The target is lysozyme.

Target sequence: MRQELLDSIKRSEGWRSQMYKDTLGIPTIGYGFAIKDLVLDEDVGEIILKRKIVYLIERIGKTFDWYKDMPFEVQDSIVEVCYQLGIRGFSKFKKTINFLKERDFLSAGDEFLDSKWAKQTPNRANRLADIVRKSEGK

Starting binder sequence: SNSEADKVRDFNQAIIQKAADILETSGSIAEAIERLEALLKEYEKDEDAEHASDIIRDLIFILKLNQ

The two are predicted to dock like this:
Amino acid sequence: MRQELLDSIKRSEGWRSQMYKDTLGIPTIGYGFAIKDLVLDEDVGEIILKRKIVYLIERIGKTFDWYKDMPFEVQDSIVEVCYQLGIRGFSKFKKTINFLKERDFLSAGDEFLDSKWAKQTPNRANRLADIVRKSEGK
Amino acid sequence: SNSEADKVRDFNQAIIQKAADILETSGSIAEAIERLEALLKEYEKDEDAEHASDIIRDLIFILKLNQ
């Protein structure tokens, strides 16, 4: 890369220490870096995700004393619901939680689907509900 | 009980939209961080905002990685 090209871009873009909108309305900073062009390397993203899941599982176990008694597939489904909705949001599925505690996994899975969550993300909600229902008898 | 879950979900989505608006309207990474920290503080005592607060913390962390 030639230095003249670098200097020309620096002069044309200018340095901005504060975010601004470019001529297309795109949030931009630095030497014309679009905010949407800021990226996270996938391997760094995976490290962050693993740490978030570990902490989430710990908090779920402290919040629900029945959680560790569930089949592993049900445990993982609960983690994924809490990841998407938060523990507080999941805690409001009171009928679902009562069915889980009773090990009525068919009813628990069906009850999950009666929500805005299931209507707005139906593929994920149906997949997780199917996993829960298939744990019946375990 | 699912109407209460829907209410908590809607509450958190509204807060997340405020965070997205901050990212869109801030003039710098530093301004975005400051405004996100203030938003986080606004909801720090509200247990129903737990999910949105976690997302805002993630946004602040990512922004700090990019200085």

Every structure and change in binding described here is a computer prediction, not a laboratory measurement.

## Position 8

Problem: Suppose the binder takes V8W in helix 1. What happens to binding?

Solution: It probably weakens. V8 rests against the target's R88, G89 and K92, while the variant has no reliable pose, suggesting too little room for tryptophan. Valine stays.

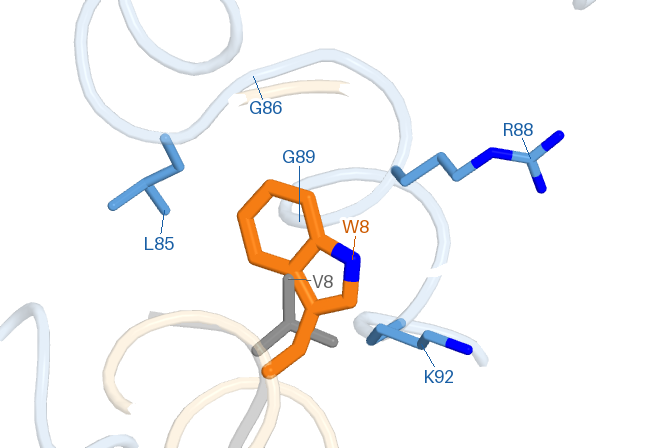
V8W near target R88, G89 and K92, with the old side chain gray, the new one orange and target residues blue. Each close-up shows one of several predicted models, with close polar atoms joined by dashes; a bond that most other predictions lack is treated as absent in the text.

## Position 23

Problem: Give a verdict on L23W in helix 1: tighter, looser or the same?

Solution: About the same, by prediction. L23 has no consistent target contact, and tryptophan reaches the target's I35 without apparent benefit. Leucine stays.

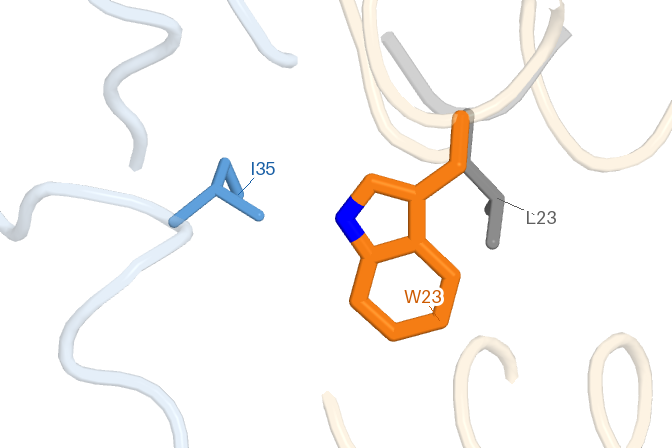
L23W beside target I35.

## Position 4

Problem: Estimate whether E4W in helix 1 improves, impairs or maintains binding.

Solution: It likely impairs it. E4 lies against the target's K92, and the variant cannot be placed confidently. An acid may suit that positive neighbor better than a bulky ring, so E4 remains.

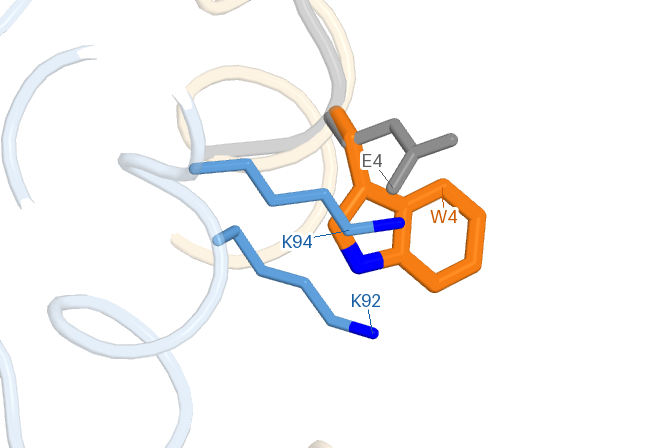
E4W overlaid on the earlier pose, with target K92 and K94.

## Position 24

Problem: What happens if E24H is introduced into helix 1?

Solution: Binding likely improves. Glutamate grazes the target's K21 and P27, whereas histidine brushes G30 and Y31. The binder shifts, its D10 settling against target K116 and its N66 hydrogen-bonding to the backbone of target V39. The gain may come from this repositioning. The variant becomes the best design so far.

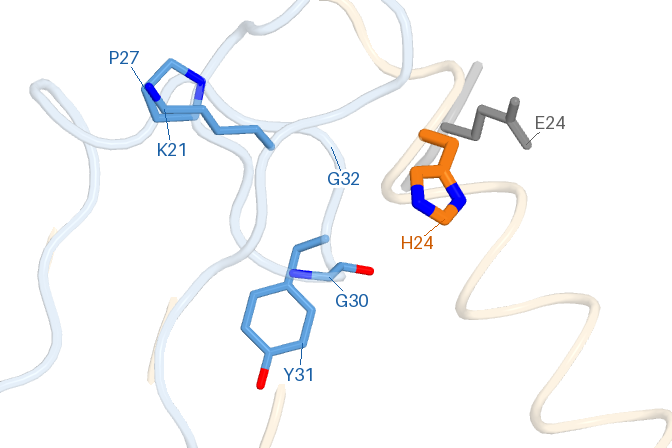
E24H with target K21, P27, G30 and Y31.

## Position 50

Problem: Tighter, looser or the same with E50Q in helix 3?

Solution: Much looser, the prediction says. E50 forms a salt bridge with the target's R59, hydrogen-bonds to the backbone of I87 and R88, and leans on I87. Glutamine is similar in shape but neutral, and no dependable pose emerges, so the charge appears essential. E50 stays.

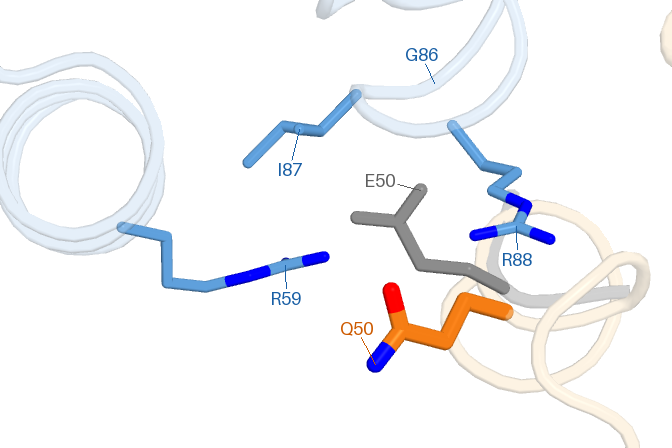
E50Q with target R59, I87 and R88.

## Position 28

Problem: Does the loop substitution S28L improve, impair or maintain binding?

Solution: It likely impairs it severely. S28 only skims the target's F33, yet the variant has no convincing pose. That faint contact explains little, though the loop may need a small polar residue. Serine stays.

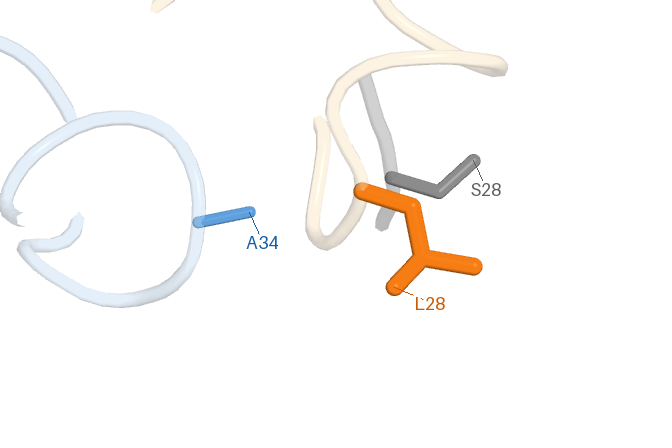
S28L beside target A34.

## Position 50 again

Problem: Suppose the binder takes E50K. How does binding respond?

Solution: It probably weakens greatly. Lysine puts a positive charge where glutamate pairs with the target's R59, and the pose becomes uncertain. As with glutamine, losing the acid seems the likely cause. E50 remains.

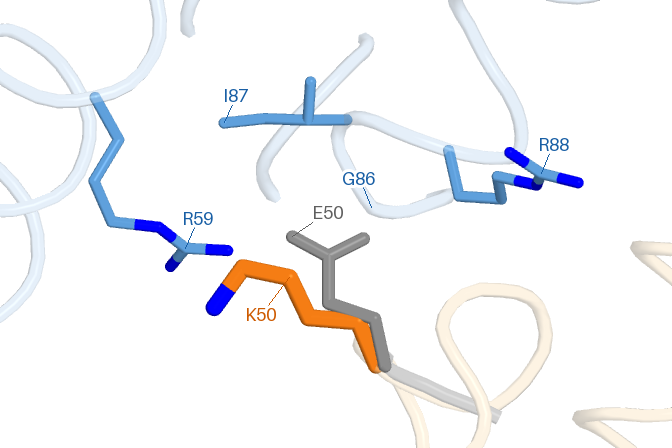
E50K overlaid on the earlier pose, with target R59, I87 and R88.

## Position 23 again

Problem: What is the verdict on L23F?

Solution: Predicted binding is about the same. Unlike leucine, phenylalanine reaches the target's I35 and K36, but the binder shifts and its D10 stops packing against target K116. Neither aromatic residue seems to offer a net gain, so L23 stays.

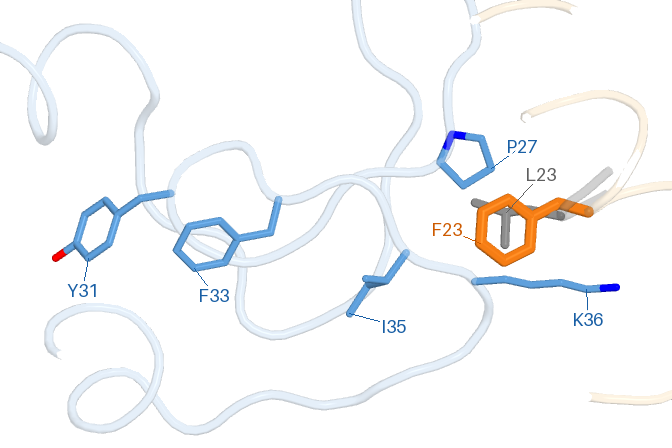
L23F with target I35 and K36.

## Position 61

Problem: Estimate the effect of F61L in helix 3.

Solution: Binding likely improves greatly. Both residues sit against the target's I48, so the contacts alone don't explain it. The smaller, branched leucine may fit that hydrophobic surface more easily. L61 joins H24 in the best design so far.

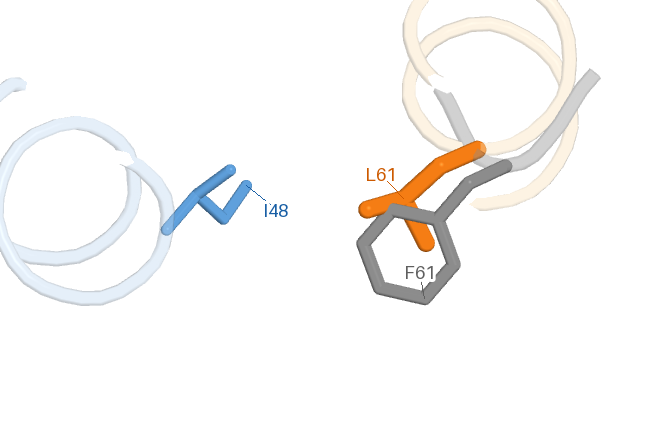
F61L beside target I48.

## Position 6

Problem: What if helix 1 carries D6W?

Solution: Binding probably weakens sharply. D6 nestles against the target's K116 and hydrogen-bonds to its backbone, while the variant finds no reliable placement. Tryptophan probably sacrifices that bond and crowds the site. D6 stays.

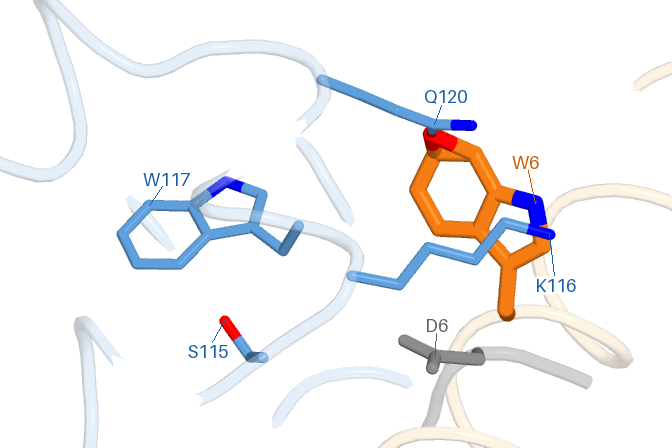
D6W with target S115, K116 and W117.

## Position 29

Problem: Give a verdict on I29Q in the binder's helix 2.

Solution: Much looser, as modelled. Isoleucine lightly touches the target's L38, while glutamine holds no lasting contact. The pose moves, and binder I62 leaves target L40. A hydrophobic residue here may help seat helix 3, and isoleucine stays.

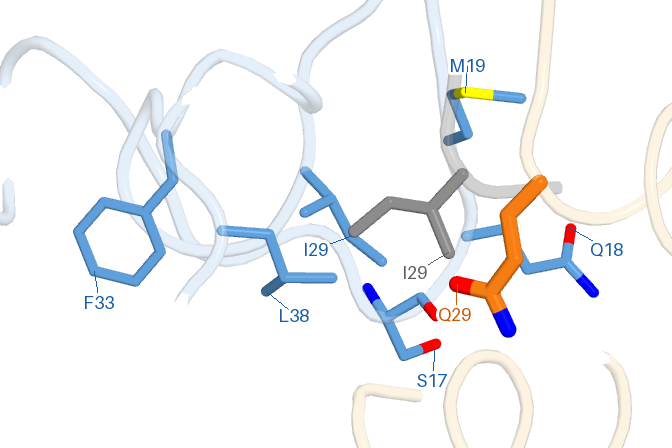
Binder I29Q with target I29, F33 and L38.

## Position 9

Problem: Does R9Y in helix 1 improve, impair or maintain binding?

Solution: It likely improves it. Arginine lies against the target's L85, W117 and Q120, and tyrosine keeps these partners and adds K116. Binder D6 gains contact with target S115, although binder V8 loses R88 and G89, and binder H51 loses G86. A neutral ring plausibly suits this partly hydrophobic patch beside a lysine. Y9 enters the best design so far.

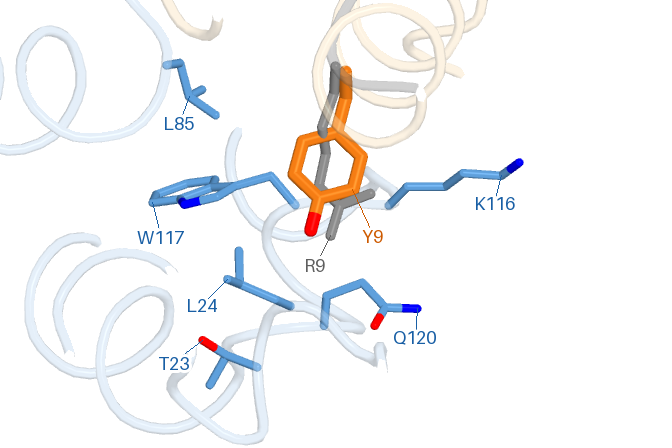
R9Y with target L85, K116, W117 and Q120.

## Position 63

Problem: Suppose L63A is introduced into helix 3. What follows?

Solution: Probably little change in binding. Leucine presses on the target's L38 and alanine just brushes it, so this contact seems dispensable. Without a gain, L63 stays.

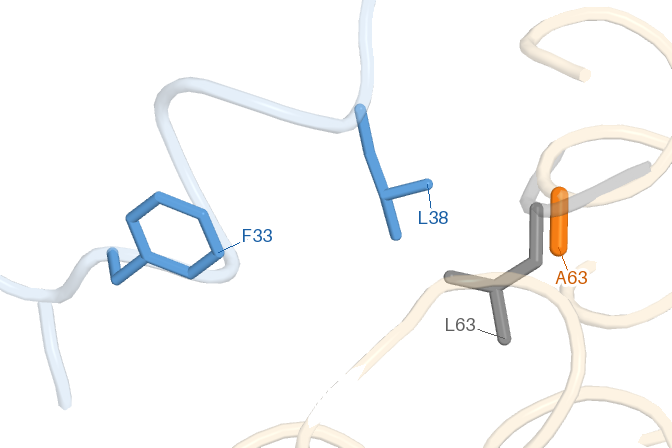
L63A with target F33 and L38.

## Position 11

Problem: Tighter, looser or the same with F11H in helix 1?

Solution: Likely the same. Neither ring consistently meets the target, and binder D6 loses its contact with target S115 at no evident cost. F11 remains.

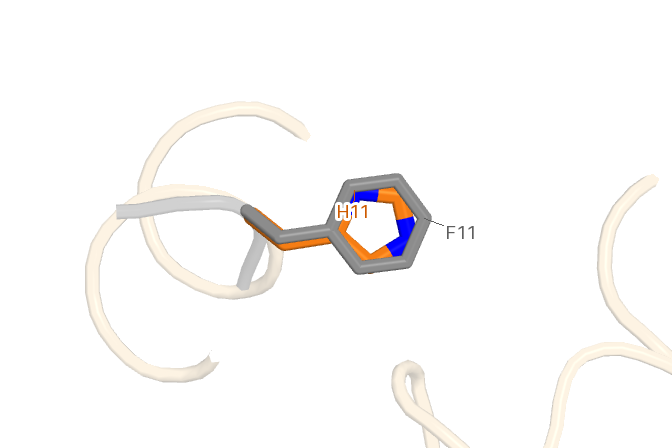
F11H, with no target residue close enough to draw.

## Position 62

Problem: Estimate how I62L in helix 3 affects binding.

Solution: It likely impairs it greatly. Isoleucine contacts the target's L38 and L40, but leucine keeps only L40 and the pose shifts. The side chains are isomers, so the position of the branch appears to matter. I62 stays.

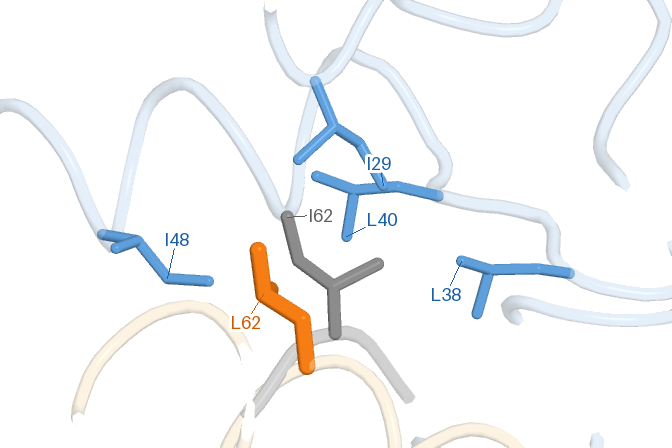
I62L with target L38 and L40.

## Position 38

Problem: What happens with A38G in the binder's helix 2?

Solution: Binding probably changes little. Neither residue has a stable target contact, though binder D6 slips off target S115. Glycine generally destabilizes helices, but no penalty shows here. Alanine stays.

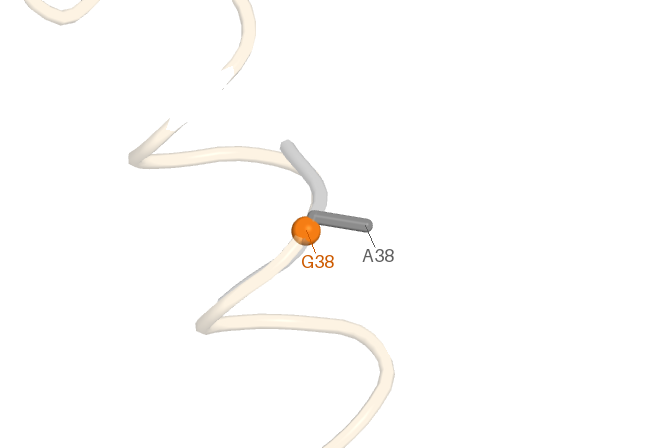
A38G, with no target residue near enough to show.

## Position 20

Problem: Give a verdict on A20Q in helix 1.

Solution: Expected binding is about the same. Neither alanine nor glutamine engages the target consistently, which may explain the tolerance. A20 remains.

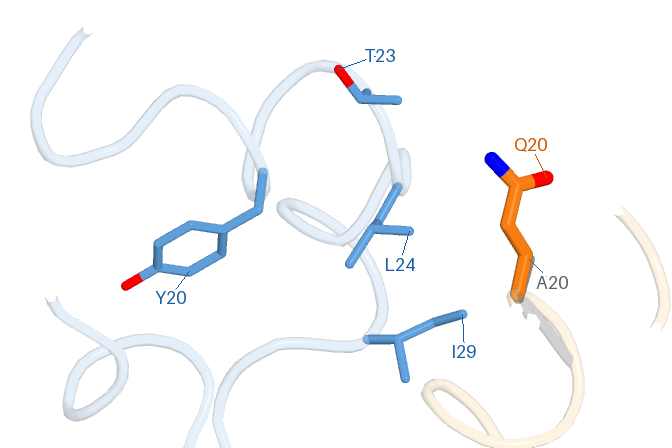
A20Q with target Y20, T23 and L24.

## Position 58

Problem: Does D58P in helix 3 improve, impair or maintain binding?

Solution: It likely impairs it severely. D58 forms a salt bridge with the target's K52, and the variant yields no trustworthy pose. Proline removes the charge and tends to kink helices, and either could be responsible. D58 stays.

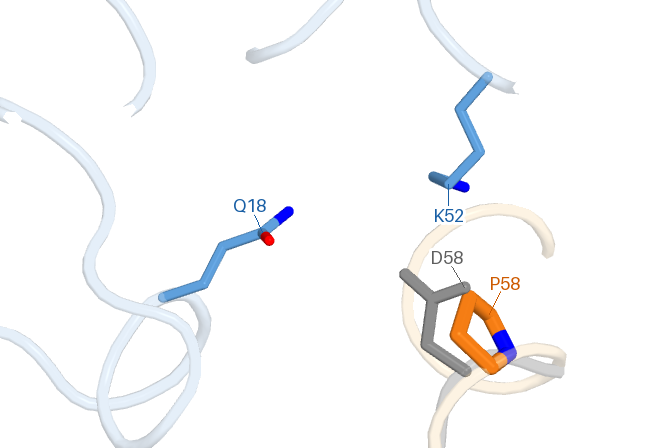
D58P overlaid on the earlier pose, with target Q18 and K52.

## What this target wants

The best design overall carries E24H, F61L and R9Y. It has a confidently modelled interface and is predicted to bind far better than the starting binder.

Final binder sequence: SNSEADKVYDFNQAIIQKAADILHTSGSIAEAIERLEALLKEYEKDEDAEHASDIIRDLILILKLNQ

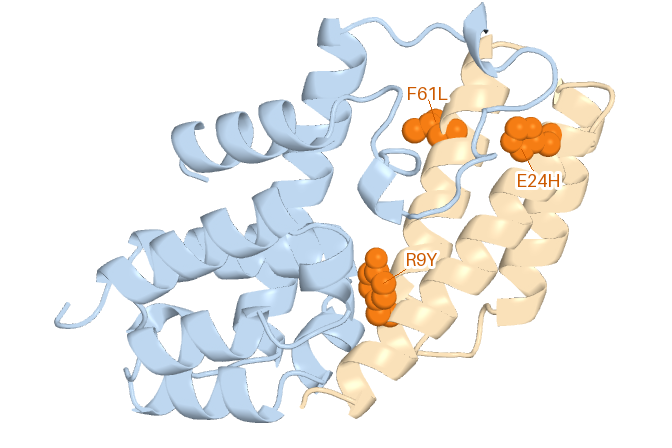
The final complex, with the target pale blue, the binder pale orange and the changed side chains as orange spheres.

The predictions favor acidic residues facing this target's positive charges. The clearest case is binder E50 at target R59, where both a neutral and a positive replacement fare badly. Binder D58 pairs with target K52, D10 with K116, and E47 and D48 with R88, though the last three binder positions are untested.

Along binder helix 1, the models favor E4 and a compact V8 against target K92, D6 at the backbone of target K116, and an aromatic Y9 over target L85 and W117. They also prefer histidine at binder position 24, which ends up against target G32.

Hydrophobic positions appear to need the right shape. The predictions favor isoleucine at binder position 62 against target L38 and L40, and at 29, which finishes against target F33. They strongly prefer leucine to phenylalanine at 61, even though its contact with target I48 is not a steady feature of the final model.

The predictions argue against tryptophan at binder positions 4, 6 and 8, leucine at 28 and 62, glutamine at 29 and proline at 58. Positions 11, 20, 23, 38 and 63 tolerate the substitutions tried, and new contacts from position 23 bring no predicted gain.